Substitutions in a minibinder against an HTH luxR-type protein

The target is an HTH luxR-type domain-containing protein from Actinomycetes.

Target sequence: MTVLDIRIHEGPDPRLSAREIEVLTTWLVSDSKSEASRALYLSMGTVNTHLSRIRAKYSAVGRTAPTKAALLARALQDGFIDIDDL

Starting binder sequence: SALLVRMVMKLVRAAESGNPELTEKAIDEFARDLGRNYGYERQFRRFFRKNDMYEAIYEDPNLSEVLLYDALDFLDDMGFDAIAFEEAIMAQ

Modelled complex:
Amino acid sequence: MTVLDIRIHEGPDPRLSAREIEVLTTWLVSDSKSEASRALYLSMGTVNTHLSRIRAKYSAVGRTAPTKAALLARALQDGFIDIDDL
Amino acid sequence: SALLVRMVMKLVRAAESGNPELTEKAIDEFARDLGRNYGYERQFRRFFRKNDMYEAIYEDPNLSEVLLYDALDFLDDMGFDAIAFEEAIMAQ
């Protein structure tokens, strides 16, 4: 593991699906849930359901993320989002 | 703060009822309580509208969870310790 690899793979894997990663990363770069909803072609209810599952998966491995800022930190740690895309 | 915890729990319990009118009333009360106790009513109402939270009231099967975490996001934005706050909520 290099220094960059360590940053990408910090802590237990929450095992997010490809769809969950797409929902997460889209919401994290959006100004609002409604913007994310439109970009994903999903209803607000479906976005919220995915975010609920994502939070639960992080909590299940002891890496809780109750806020958008905390989820952003987790996505950076796990390599789901590039700091240059922020 | 015990007051913020009670305010958020009132909101969450209203959402758990499944009654949209009760939930709308609880959101309005929460916004006014934020104004009276912390001066954040206008900021919360803007946050609420920006995130289309009215749509969630009538469409989201997990509304109580949605409102909890949206309230936590708002409180984080205002500089409250949202992580400690969530821990206090979960201890209820």

All structures and effects on binding described here are computed predictions, and none has been measured in an experiment.

Q: What is the expected effect on binding of Tyr69Glu, in helix 5 of the binder?

A: It is expected to diminish binding greatly. Tyr69 rests against the target's Arg55 and Pro66, and with glutamate there, the binder can no longer be placed on the target with confidence. An acid might seem a natural partner for arginine, but it probably cannot replace the broad surface of the ring. The starting design remains the parent, the best design so far, on which the next step builds.

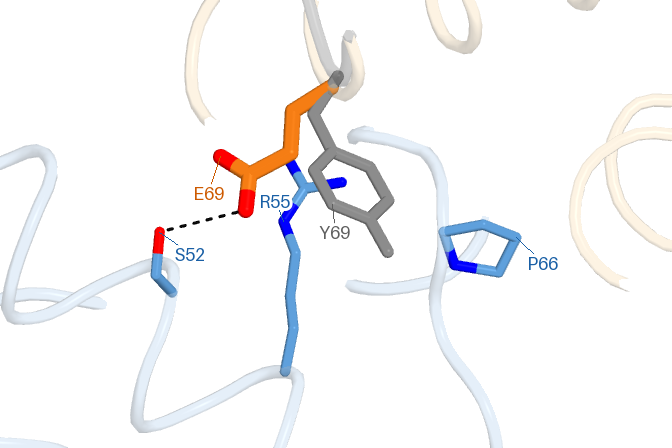
Tyr69Glu, with the old side chain in gray, the new one in orange, and target residues Ser52, Arg55 and Pro66 in blue. Dashes in these pictures mark polar contacts in a single prediction; the text follows the consensus of the predictions, so the two can differ.

Q: Is there any binding penalty from Asp73Glu, one turn along the same helix?

A: Yes, a penalty is predicted. Asp73 hydrogen-bonds to the backbone of the target's Lys68. Glutamate keeps that bond and also leans against Lys68, so the contacts alone do not explain the loss. Perhaps the longer side chain has to adopt a less comfortable shape to reach the same backbone group. The parent keeps Asp73.

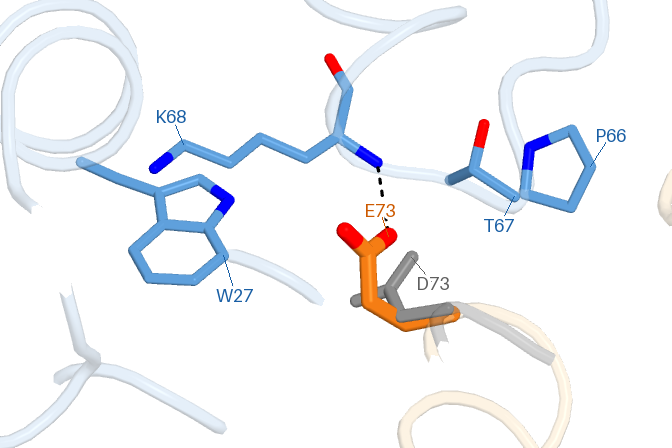
Asp73Glu beside target residues Trp27, Pro66, Thr67 and Lys68.

Q: Does Asp52Gly, in a binder loop, reduce how well the binder holds onto the target?

A: No, the modelled hold becomes firmer. Asp52 hydrogen-bonds to the target's Ser34, whereas glycine only grazes Ser34 and Met44. The backbone of binder Lys50 now bonds to Ser34 instead, although Lys50 loses its hydrogen bond and packing with target Asp31, and binder Glu65 loses its salt bridge to target Arg55. Glycine allows backbone shapes that other residues resist, which may let this stretch settle more favorably. Asp52Gly joins the parent.

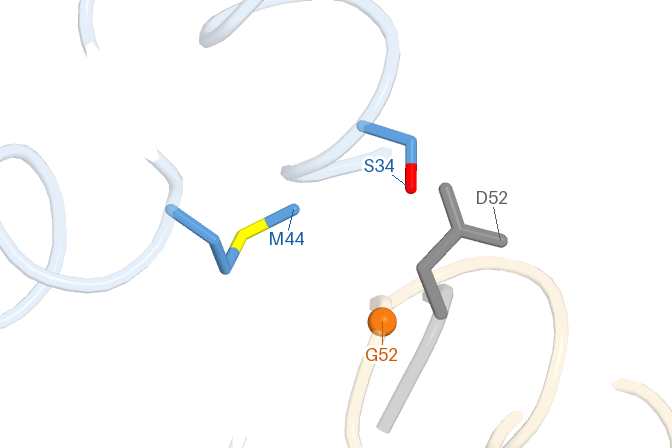
Asp52Gly with the target's Ser34 and Met44.

Q: Briefly, what does Pro61Ser, in a binder loop, do to binding?

A: It has essentially no predicted effect. Neither proline nor serine keeps up a contact with the target. The salt bridge between binder Glu65 and target Arg55 returns without a clear benefit, which suggests that this pairing counts for little. Pro61 stays.

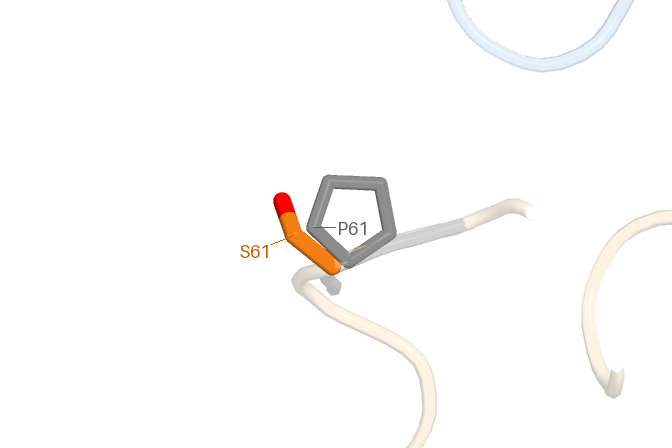
Pro61Ser, with no target residue near enough to be drawn.

Q: What should we expect of binding after Asp73Thr, in the binder's helix 5?

A: We should expect it to fall sharply. The parent's Asp73 bonds to the backbone of target Lys68, while the threonine variant has no reliable modelled position on the target. Threonine is uncharged and branches close to the backbone. Since the longer glutamate also falls short, this site seems to need both the charge and the reach of aspartate, which is retained.

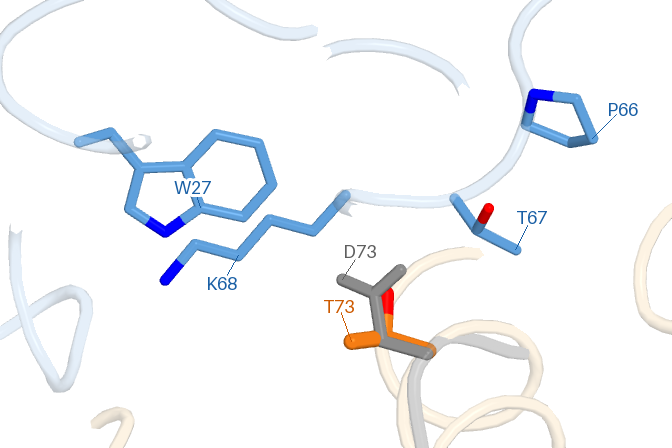
Asp73Thr laid onto the parent's pose, with target residues Trp27, Pro66, Thr67 and Lys68.

Q: Any binding penalty from Glu86Tyr, in helix 6 of the binder?

A: None; the prediction is a large bonus. Glutamate lies against Pro66 in a target loop, and tyrosine keeps that contact while extending to Thr64. Aromatic faces often stack well on proline rings, so tyrosine plausibly suits this patch better than a charged group that prefers water. Glu86Tyr is carried forward alongside Asp52Gly.

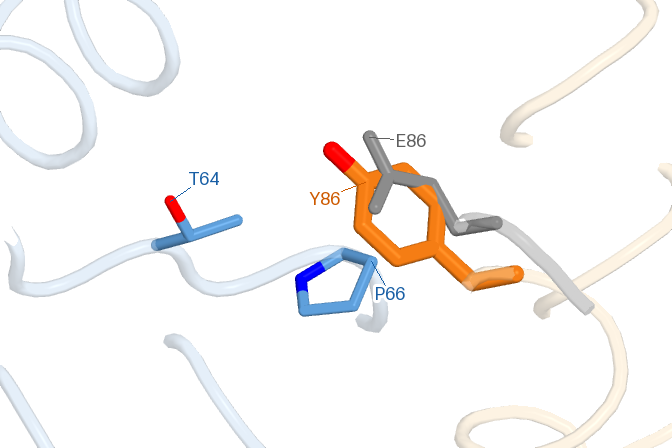
Glu86Tyr next to Thr64 and Pro66 of the target.

Q: On this new parent, does the loop substitution Pro61Ser loosen the binder's hold?

A: No, the computed hold is about the same. Binder position 61 again makes no lasting contact with the target as either residue. The loop appears to tolerate losing the rigidity of proline but gains nothing evident from a hydroxyl group, so the parent is unchanged.

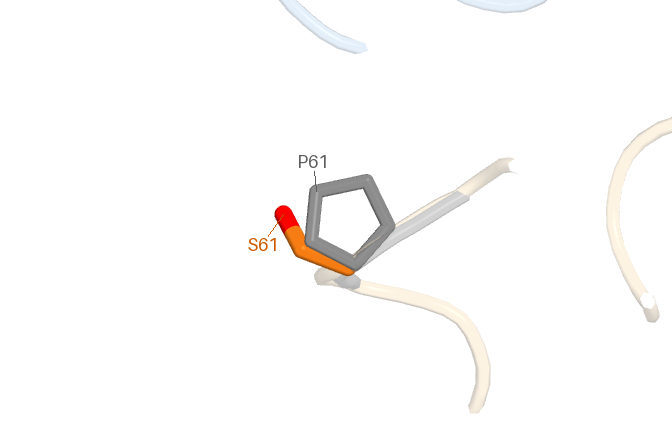
Pro61Ser in close-up, with no target residue within drawing distance.

Q: In short, how does Asn51Phe, in the binder's helix 3, bear on binding?

A: It is predicted to impair binding severely. Asn51 nestles against the target's Lys33 and hydrogen-bonds to its backbone. Phenylalanine, whose side chain cannot make that bond, meets the target's Trp27 instead, and a hydrogen bond from the backbone of binder Lys50 to target Ser34 is lost as well. The new aromatic contact apparently cannot repay the damage to this polar network. Asn51 is kept.

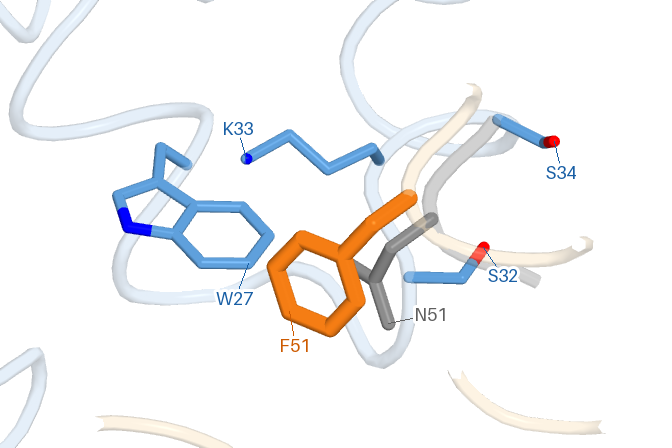
Asn51Phe among target residues Trp27, Ser32, Lys33 and Ser34.

Q: What effect on binding is expected from Asp70Tyr, in the binder's helix 5?

A: Binding is expected to be much diminished. Asp70 forms a salt bridge with the target's Lys33, and tyrosine merely lies alongside that lysine. Binder Asn51 also stops packing against Lys33, and the bond between the backbones of binder Lys50 and target Ser34 disappears. The charge pair may therefore help keep neighboring contacts aligned. The parent retains Asp70.

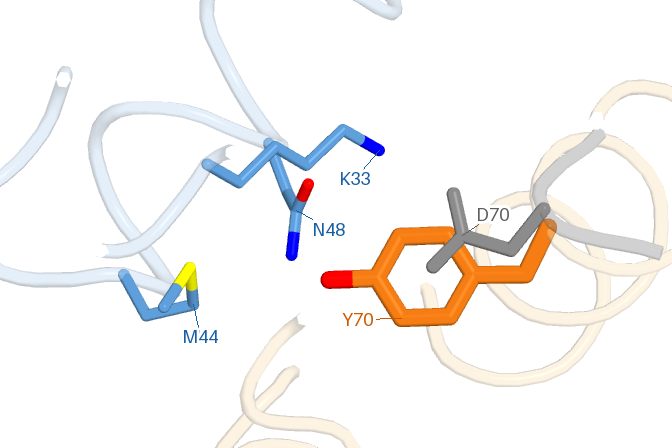
Asp70Tyr with the target's Lys33, Met44 and Asn48.

Q: Does Asp77Glu, further along that helix, carry a binding penalty?

A: None is predicted, and no bonus either. Neither acid engages the target in a sustained way. The same lengthening that is costly at binder position 73 passes unnoticed here, probably because there is no partner whose distance must be matched. The substitution is not adopted.

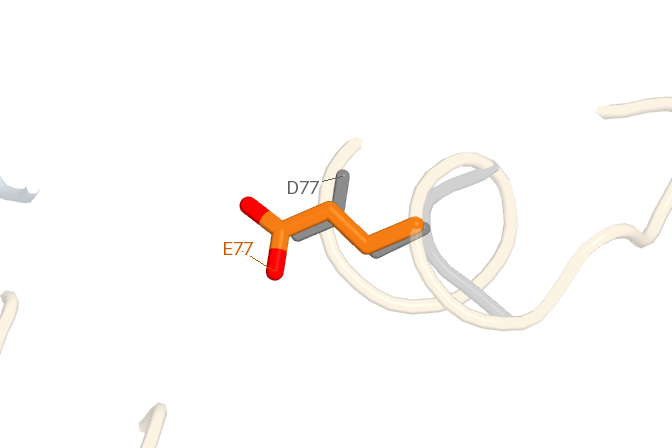
Asp77Glu, with no target residue close enough to show.

Q: Does Tyr86His, in helix 6, reduce the binder's hold on the target?

A: No, the predicted hold is roughly unaffected. Tyrosine covers the target's Thr64 and Pro66, while histidine keeps only Pro66. This suggests that the Thr64 contact is dispensable, and that what matters is a flat aromatic ring against the proline. With no clear gain from histidine, Tyr86 stays in the parent.

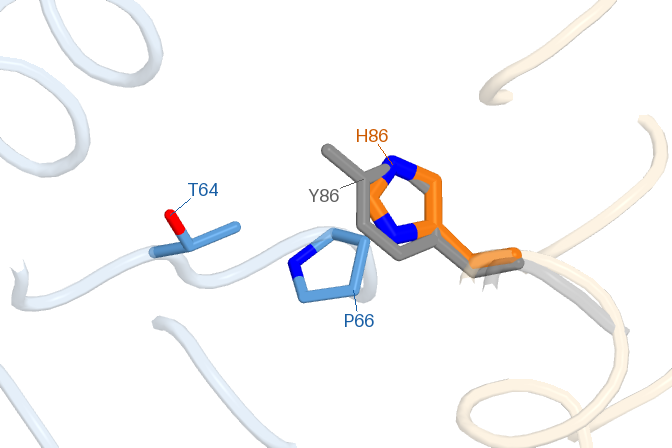
Tyr86His beside target residues Thr64 and Pro66.

Q: Briefly, what about Tyr86Leu, at the same binder position?

A: It greatly impairs predicted binding. Leucine, like histidine, touches the target's Pro66 and gives up Thr64, so the identity of the partners cannot explain the difference. Shape offers a likely reason: tyrosine and histidine have aromatic rings and fare well, while glutamate and leucine lack them and fare far worse. Being hydrophobic is apparently not enough, and Tyr86 remains.

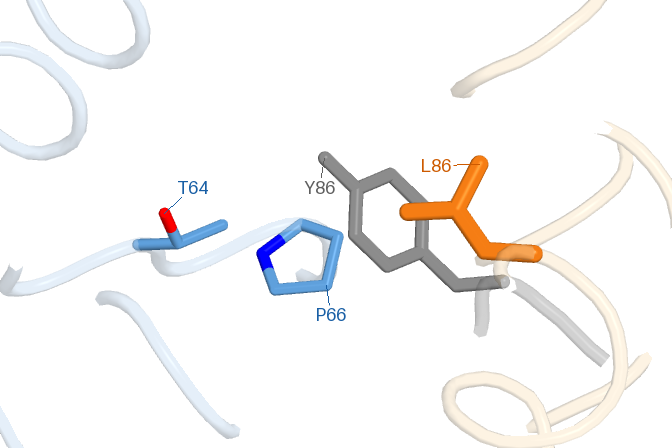
Tyr86Leu with Thr64 and Pro66 of the target.

Q: How is Tyr69Trp, in the binder's helix 5, expected to affect binding?

A: It is expected to diminish binding by a wide margin. Tryptophan sits against the target's Arg55 and Pro66 just as tyrosine does, so no lost partner accounts for the result. The larger ring system may fit awkwardly, or the tyrosine hydroxyl may be missed. Together with Tyr69Glu, this step points to a specific preference for tyrosine, which the parent keeps.

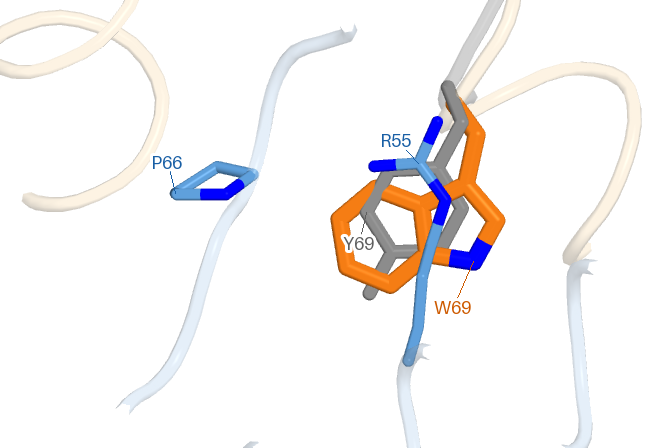
Tyr69Trp alongside target residues Arg55 and Pro66.

Q: Any penalty to binding from Leu72Ala, also in helix 5?

A: Yes, the computed penalty is large. Leu72 only brushes the target's Pro66, and alanine has similarly faint contact with Pro66 and Thr67, which hardly explains such a drop. Leucine may instead support the binder's own packing around Tyr69 and Asp73, though that is an inference. Leu72 is retained.

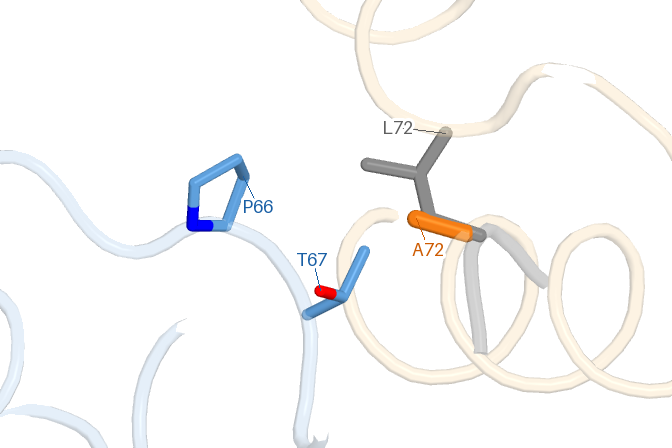
Leu72Ala near the target's Pro66 and Thr67.

Q: Does Lys50Arg, in helix 3, lessen the binder's grip on the target?

A: No, the modelled grip is much the same. Both residues lie against the target's Ser32 and use their backbone to hydrogen-bond with Ser32 and Ser34. Exchanging one long, positive side chain for another leaves those backbone groups available, which probably explains the tolerance. The parent keeps Lys50.

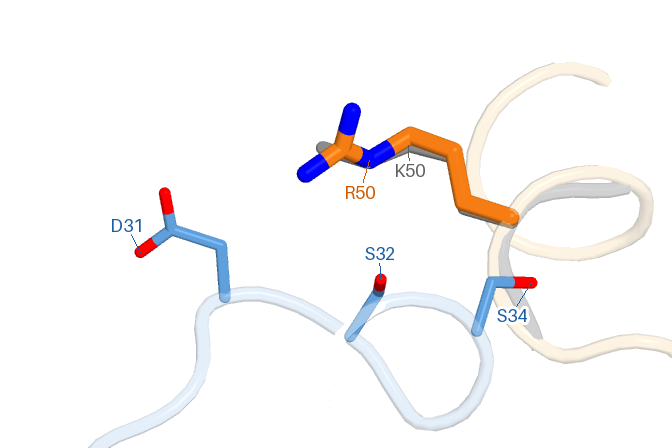
Lys50Arg with target residues Asp31, Ser32 and Ser34.

Q: What does Phe48Ala, in the binder's helix 3, mean for binding?

A: It improves predicted binding. Neither phenylalanine nor alanine makes a persistent contact with the target, but elsewhere the binder's Asp60 gains packing against the target's Asn48. Removing a bulky ring may let the binder adjust its fit, although the contacts do not establish that mechanism. Phe48Ala is carried forward.

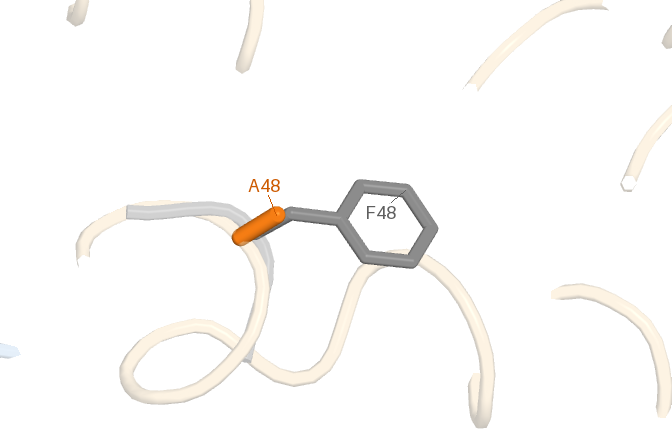
Phe48Ala, with no target residue lying close enough to be drawn.

The best design overall combines Phe48Ala, Asp52Gly and Glu86Tyr. It is predicted to bind far better than the starting design, and its interface is modelled with confidence.

Final binder sequence: SALLVRMVMKLVRAAESGNPELTEKAIDEFARDLGRNYGYERQFRRFARKNGMYEAIYEDPNLSEVLLYDALDFLDDMGFDAIAFYEAIMAQ

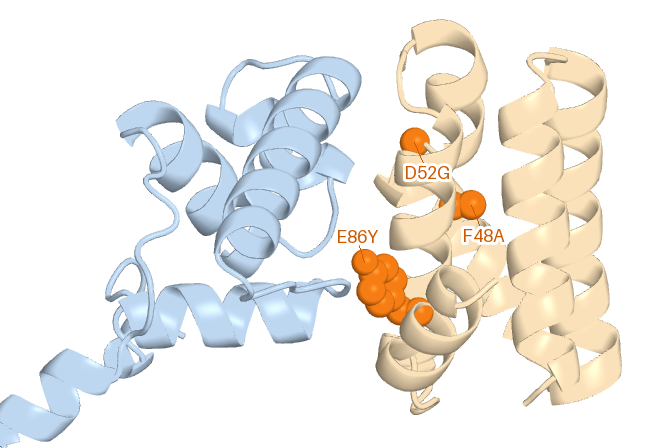
The whole final complex, with the target in pale blue, the binder in pale orange, and the side chains that differ from the start as orange spheres.

For this target, the predictions favor aromatic rings around its Pro66. Binder position 69, which also meets target Arg55, prefers tyrosine to glutamate or tryptophan, and position 86 prefers tyrosine or histidine to glutamate or leucine. They also favor short polar side chains with well-placed partners: binder Asp73 at the backbone of target Lys68, binder Asp70 at the charge of target Lys33, and binder Asn51 at that lysine's backbone. Binder position 50 bonds to target Ser34 through its backbone and accepts lysine or arginine; in the final design its lysine also forms a salt bridge with target Asp31.

The remaining contacts are not probed by substitution: binder Asp60 and Val66 meet target Asn48, while binder Glu65, Asp76 and Ile83 meet target Ser52, Thr67 and Pro66, respectively. Among binder positions with little or no direct contact, the predictions favor alanine at 48, glycine at 52 and leucine at 72, and are indifferent to the substitutions tried at 61 and 77. They argue against trimming Leu72 to alanine, altering the reach or charge of Asp73, or trading the polar contacts of Asn51 and Asp70 for aromatic bulk.